# Nanobody variants against a Clostridium DUF4364 family protein

Target, a DUF4364 family protein from Clostridium: MFEIKDNNDVDFTQRPNPIPYNYRLSYKVSQICLILKLSVARGGVSMTKIQMLASALLSDKEAERLVDLTNGFSWNYLVRYDPTVIRALKYGLFDGLIIQQDNEKYRLSDKGKEFVRKIQNDKTLMIREKEFLNTYSQKLTENVINMLMVQWRYDDVNNK

Starting nanobody, numbered sequentially rather than by an antibody scheme: EVQLVESGGGLVQPGGSLRLSCTTSTSSFTPIFEGWYRQAPGKQRELVASIIDGRWPSYADSMKGRFTISRDNARNTVFLEMNNLTTEDTAVYYCNARLQTSSGRVLQYWGQGTQVTVSS

Structure prediction before any mutation:
């Protein structure tokens, strides 16, 4: 179970100063939920896909790396495992926004869908994230991700 | 063995149009990526247009609105429709495919290239 109070590393009792920490976590949770809504495919969304899209949302440079991959301009893509994504995902699971399926992939709960609908309806919220994900979340297919995983495990000499 | 065969190149006047074709000779393999590249003399090969999983086209910025990539799944053929051509489009055009085998490996193939020449 994900617990915010665990080990006091996350001081949930900082009620006089909740805005800096709560805002950052809430913002990341919102990003993850948007990713799940806009990346939905049969069978859910993989952890690898969540990490790749979350990384692309960090900066224009990271976004450009993902765009180059999905357009075929570059196949030198390194998936970064970001602990902040994991923490936000665990929080979303605990709060009932996110469901992990039997195949270990993720989707939004009904509560999560309603949460994202409010974000999508507010034209002032997360504009850049919405625009990027609407364009590129579907182009980052599980087949492309699997291709990357195979290439990292084996260099295929038959390509020569 | 898989081979990619391009066709449809040739000589065309500025403002003209061409349709390039790339047919996979035989394959039960799953296409992950299919793309058209071009290489002008003395220049590096560059991606022009691509299609992911036979569904999701993308274009280099300079080609948007002029070029269209599409796929005929029944014939294992990828097309590049090129319109409003200029002399800057003169190059050898290559098709490229990344195909997934039944074992999960991804293999890359290149065609031999087809010359496109735009001149008045």
């Amino acid at each position: 179970m994900f617990e915010i109070k665990d080990n006091n590393d996350v001081d949930f009792t900082q009620r006089p100063n909740p805005i800096p920490y709560n805002y950052r976590l809430s913002y990341k949770v919102s990003q993850i939920c948007l990713i799940l809504k806009l990346s939905v495919a049969r069978g859910g969304v993989s952890m690898t896909k969540i990490q790749m899209l979350a990384s692309a949302l960090l900066s224009d440079k990271e976004a450009e790396r993902l765009v180059d991959l999905t357009n075929g301009f570059s196949w030198n893509y390194l998936v970064r495992y970001d602990p902040t994504v994991i923490r936000a995902l665990k929080y979303g699971l605990f709060d009932g926004l996110i469901i992990q399926q039997d195949n270990e992939k993720y989707r939004l709960s009904d509560k999560g869908k309603e949460f994202v609908r409010k974000i999508q309806n507010d034209k002032t919220l997360m504009i850049r994230e919405k625009e990027f994900l609407n364009t590129y979340s579907q182009k980052l297919t599980e087949n492309v991700i699997n291709m990357l995983m195979v290439q990292w495990r084996y260099d295929d000499v038959n390509n020569k | 063995e898989v081979q990619l065969v391009e066709s449809g190149g040739g000589l065309v006047q500025p403002g003209g149009s061409l349709r390039l074709s790339c047919t996979t000779s035989t394959s039960s393999f799953t296409p992950i990526f299919e793309g058209w590249y071009r290489q002008a003399p003395g220049k590096q090969r560059e991606l022009v247009a691509s299609i992911i999983d036979g569904r999701w086209p993308s274009y280099a910025d300079s080609m948007k609105g002029r070029f269209t990539i599409s796929r005929d799944n029944a014939r294992n053929t990828v097309f590049l429709e090129m319109n409003n051509l200029t002399t800057e489009d003169t190059a050898v055009y290559y098709c490229n495919a990344r195909l997934q085998t039944s074992s999960g490996r991804v293999l890359q193939y290149w065609g031999q290239g087809t010359q496109v020449t735009v001149s008045s």

All structures and binding outcomes were computed, and none was measured.

## The CDR1 and CDR2 surface

Substituting S to W at position 58 left the nanobody's predicted hold on the target looser than in the starting design, which remained the current lead. In CDR2, S58 had hydrogen-bonded to target N71 and K139. The variant could not be placed reliably, suggesting that an indole was too bulky for this polar site.

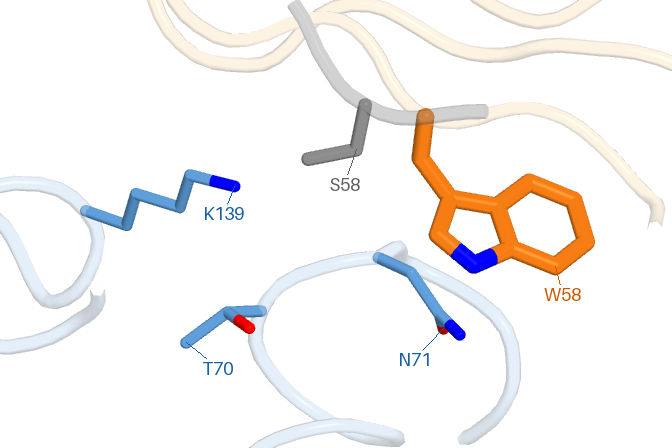
S to W at position 58 near target T70, N71 and K139, with the old side chain in gray, the new one in orange and target residues in blue. Only one of the repeated predictions is pictured each time, with dashes for its possible hydrogen bonds; a bond that most other predictions lack is treated as absent in the text.

The variant with F to V at position 33 lost predicted affinity and was set aside. This CDR1 phenylalanine had rested against target loop residues G72 and W75. No dependable binding geometry emerged with valine, which probably lacked the reach and flat surface of the ring.

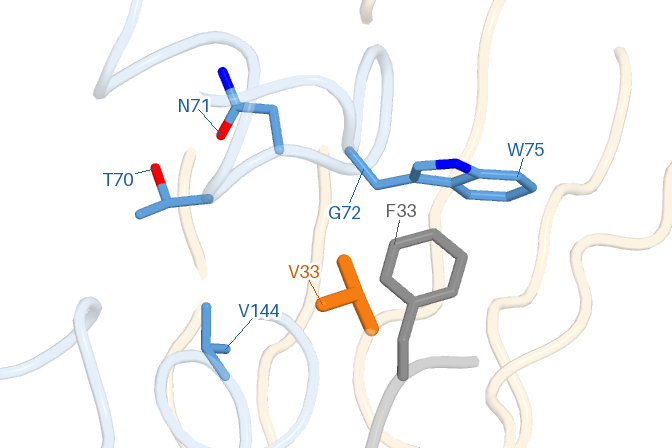
F to V at position 33, with target T70, N71, G72, W75 and V144.

Predicted binding improved after D to E at position 53, and this variant became the current lead. Both CDR2 side chains lay against target T141 and N143 and hydrogen-bonded to them, so the contacts alone did not explain the gain. Glutamate's extra methylene may have let the carboxylate reach the same partners with less strain.

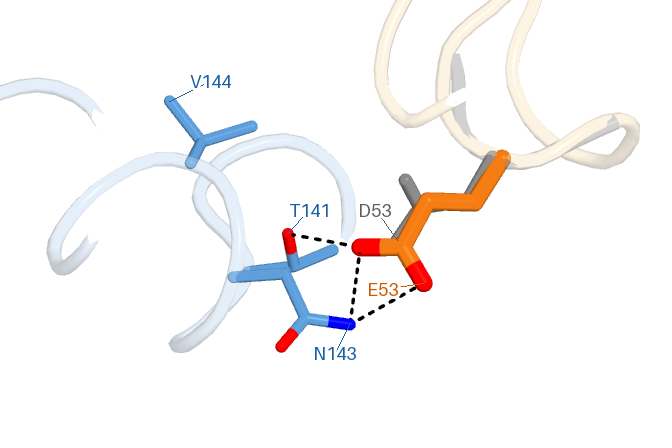
D to E at position 53, with target T141, N143 and V144.

A variant combining I to N at position 32, F to Y at position 33 and I to T at position 52 was expected to lose much of the current lead's affinity, and was dropped. Binder I32 had touched target N143, V144 and M147, F33 had met N71, G72 and W75, and I52 had covered V144. The variant's placement was uncertain. Each substitution added polarity to a largely nonpolar patch, a plausible cost that could not be assigned to any one of them.

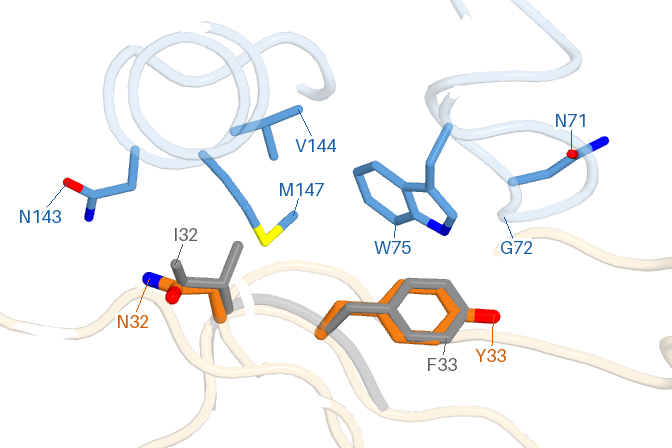
F to Y at position 33 and I to N at position 32, overlaid on the earlier pose, with target G72, W75, V144 and M147.

Together, I to F at position 32, I to S at position 52 and L to F at position 107 produced much weaker predicted binding, leaving the current lead in place. Both binder isoleucines had contacted target V144, whereas L107 in CDR3 had no consistent partner. No reliable complex was obtained. A ring at position 32 may have crowded the target helix, or serine may have left V144 uncovered, but the effects were not separated.

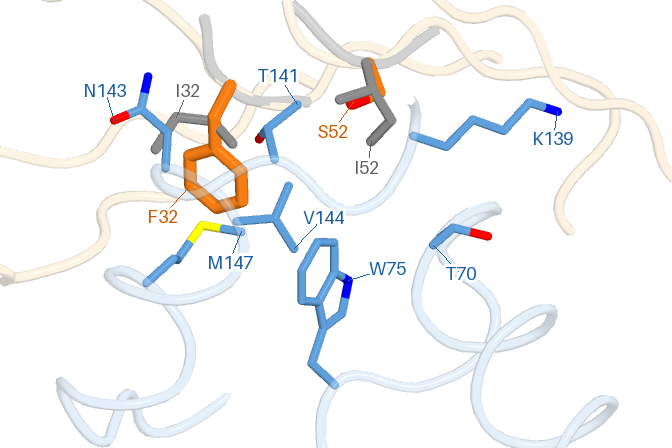
I to F at position 32 and I to S at position 52, overlaid on the earlier pose, with target T70, N143, V144 and M147.

## The CDR2 tryptophan and neighboring loops

Substituting W to Q at position 56 left the modelled hold far looser than that of the current lead, and was not kept. Binder W56 had lain across target Q138, K139 and T141, while the variant found no well-defined position. Although those partners are polar, their side chains also offer carbon surface, which a broad indole presumably covered better than glutamine could.

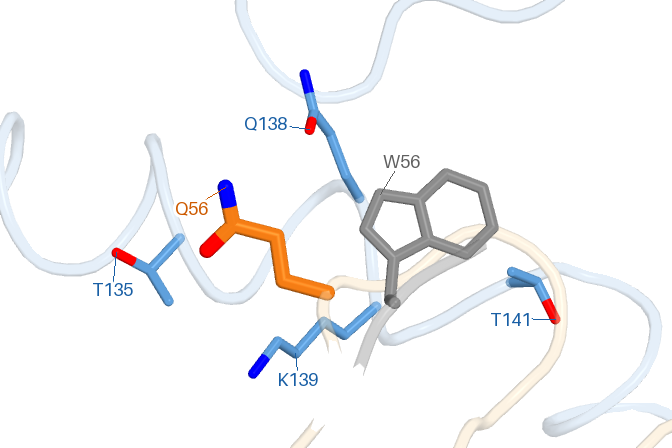
W to Q at position 56, overlaid on the earlier pose, with target T135, Q138, K139 and T141.

The variant with L to I at position 107 lost predicted affinity and was discarded. Binder L107 had made no persistent target contact, and the variant could not be positioned with confidence, so the contacts offered no explanation. An indirect effect of branching near the CDR3 backbone was possible.

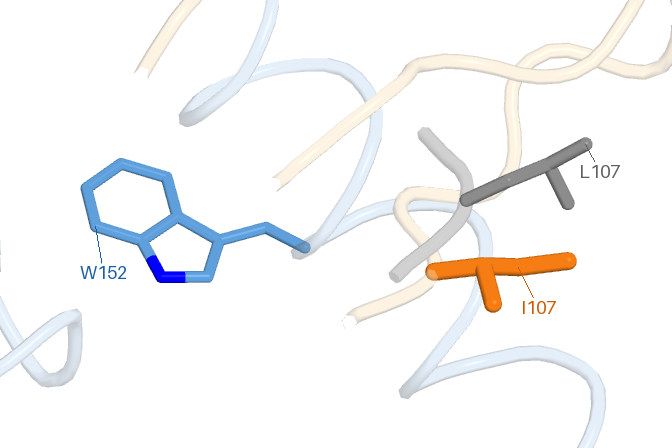
L to I at position 107, with target W152.

Predicted binding deteriorated sharply after W to E at position 56, and the current lead stood. The binder's indole against target Q138, K139 and T141 was again removed, and the complex was again poorly defined. Glutamate could in principle pair with K139, but its charge apparently did not compensate for the missing ring.

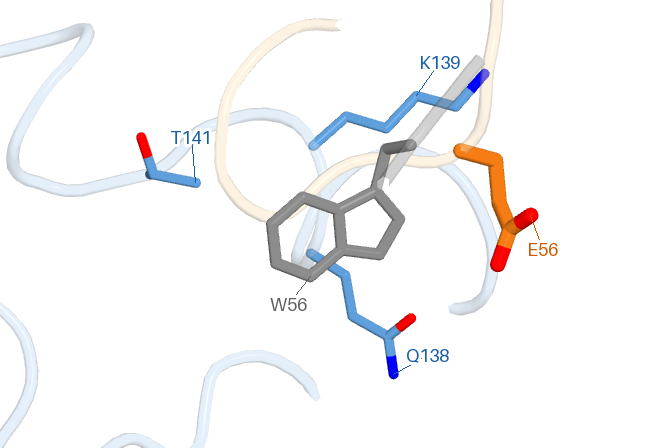
W to E at position 56, overlaid on the earlier pose, with target Q138, K139 and T141.

A variant with I to L at position 32, F to L at position 33 and E to L at position 53 was expected to lose a great deal of affinity, and was not pursued. It altered the binder residues facing target V144 and M147, removed the ring beside G72 and W75, and took away the carboxylate bonded to T141 and N143. No trustworthy geometry resulted. Leucine supplies neither an aromatic face nor side-chain hydrogen bonds, though the share of each substitution was unknown.

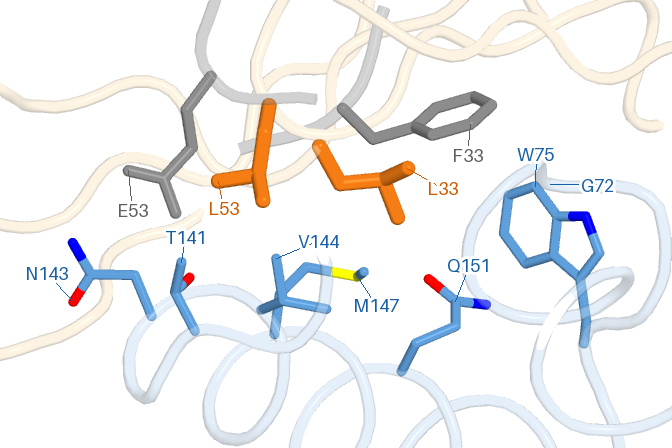
E to L at position 53 and F to L at position 33, with target G72, W75, T141 and N143.

## CDR3 and the helix around target M147

Substituting V to F at position 106 produced much tighter predicted binding, and the variant became the current lead. In CDR3, V106 had reached only target M147. F106 spread over N146, M147 and V150, and the nanobody shifted on the target. The larger ring probably buried nonpolar surface along the next helical turn that valine had been too short to cover.

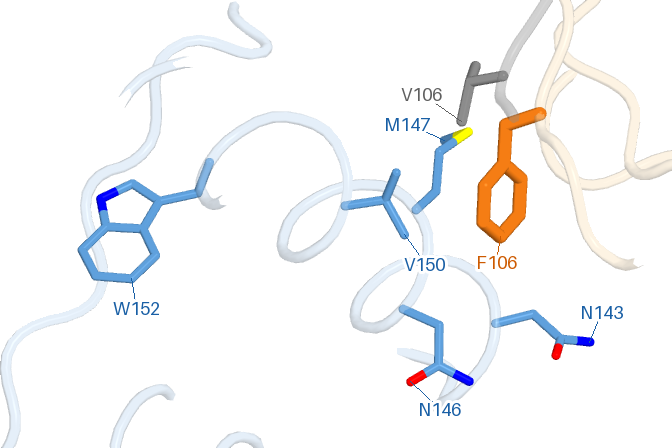
V to F at position 106, with target N146, M147 and V150.

## CDR2 and the region around target N71 and K139

Substituting S to K at position 58 left the predicted hold far looser than that of the current lead, so serine stayed. Binder S58 had still hydrogen-bonded to target N71 and K139, whereas the variant had no reliable placement. Lysine may have been repelled by K139, but the earlier loss with tryptophan suggested that space was also limiting.

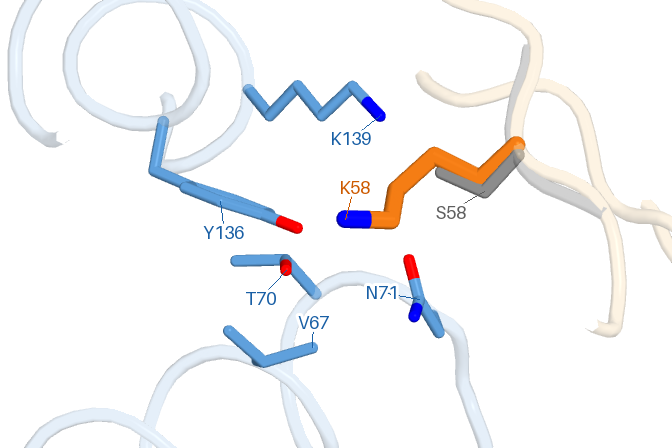
S to K at position 58, overlaid on the earlier pose, with target T70, N71 and K139.

The variant with I to L at position 52, S to G at position 58 and R to I at position 98 gained predicted affinity and became the current lead. Binder L52 kept the isoleucine's contacts with target T70, K139 and V144. G58 gave up the serine's hydrogen bonds and only grazed N71 and F73. In CDR3, I98 retained the arginine's contact with target M147 but not with W75.

Elsewhere, binder F33 gained contact with target M147, E53 with V144 and framework A60 with F73. Binder I32 lost target N143, L47 lost N71, and Y37 lost its hydrogen bond to the G72 backbone. Closer nonpolar packing may have outweighed the lost polar bonds, but no single substitution could be credited.

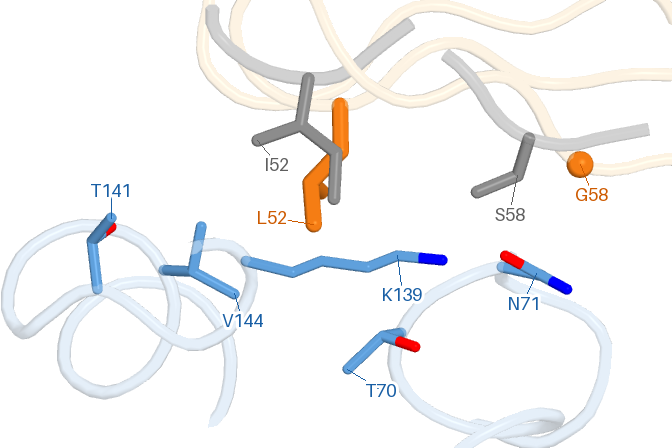
I to L at position 52 and S to G at position 58, with target T70, N71, K139 and V144.

Predicted binding deteriorated greatly after P to H at position 57, which was not retained. Binder P57 had only brushed target N71, and H57 only brushed K139. Binder I98 gained contact with target W75, but I32 lost V144 and F33 lost M147. These distant changes suggested that proline mattered by holding CDR2 in shape.

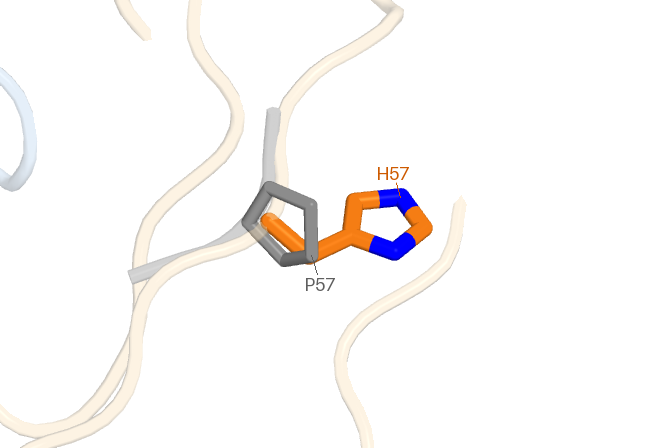
P to H at position 57, with no target residue near enough to be drawn.

A variant with S to N at position 50, L to R at position 52 and G to K at position 58 was expected to fall far below the current lead in affinity, and was rejected. Binder S50 had hydrogen-bonded to the target N71 backbone, L52 had met T70, K139 and V144, and G58 had lightly touched N71 and F73. The variant could not be placed dependably. Crowding and added positive charge near K139 were plausible causes, although the substitutions were not separated.

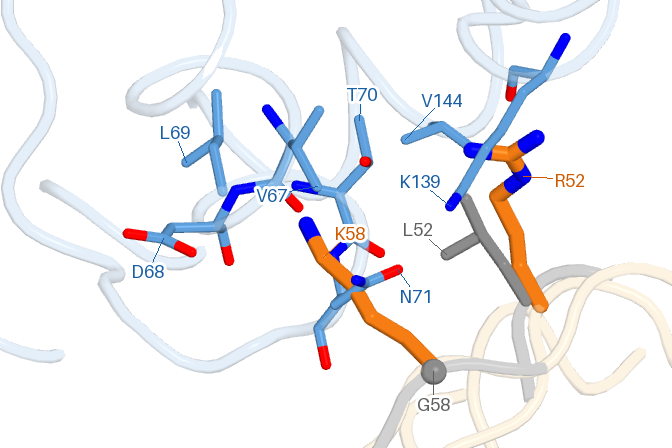
L to R at position 52 and G to K at position 58, overlaid on the earlier pose, with target T70, N71, K139 and V144.

Substituting W to Y at position 56 produced much weaker predicted binding, and the current lead was kept. Binder W56 now spanned target T135, Q138 and K139, while Y56 reached Q138 and K139 but not T135. Taken with the glutamine and glutamate results, this suggested that the site needed the full breadth of the indole.

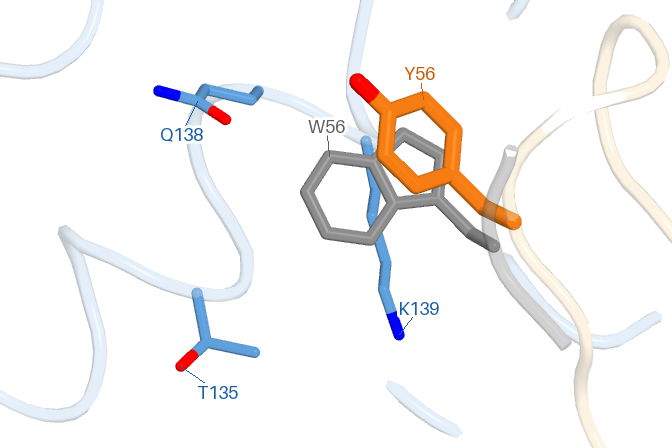
W to Y at position 56, with target T135, Q138 and K139.

## What the predictions favored

The best design carried I to L at position 52, D to E at position 53, S to G at position 58, R to I at position 98 and V to F at position 106. It was predicted to bind far better than the starting nanobody, with moderate confidence in the modelled interface.

Its sequence was: EVQLVESGGGLVQPGGSLRLSCTTSTSSFTPIFEGWYRQAPGKQRELVASILEGRWPGYADSMKGRFTISRDNARNTVFLEMNNLTTEDTAVYYCNAILQTSSGRFLQYWGQGTQVTVSS

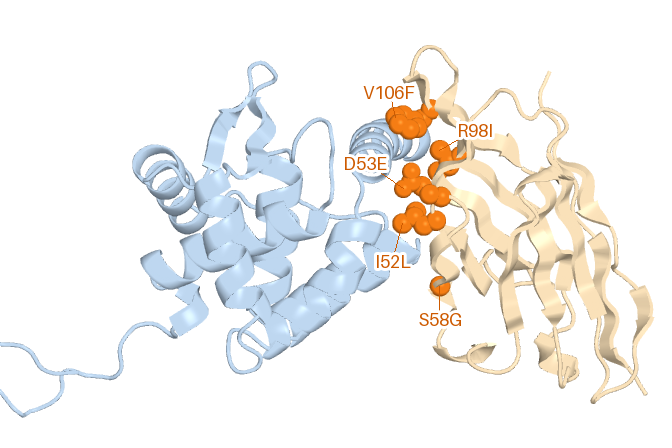
The whole complex, with the target in pale blue, the nanobody in pale orange and side chains differing from the start as orange spheres.

The predictions favored nonpolar coverage of the target helix bearing V144, M147 and V150. Aliphatic binder residues at positions 32, 52 and 98 and a phenylalanine at 106 supplied it, the last giving the largest gain from a single substitution. Binder F33 bridged this patch to target G72 and W75, while framework L47 and A60 met F73.

In CDR2, they favored tryptophan at position 56 across target T135, Q138 and K139, glutamate at 53 bonded to T141, proline at 57, and serine or glycine at 58. Binder S50, never varied alone, kept its bond to the target N71 backbone.

The predictions disfavored smaller side chains at binder positions 33 and 56, bulk at 58, histidine at 57 and isoleucine at 107. Combinations placing polar residues against target V144 or positive charge beside K139 were also best avoided.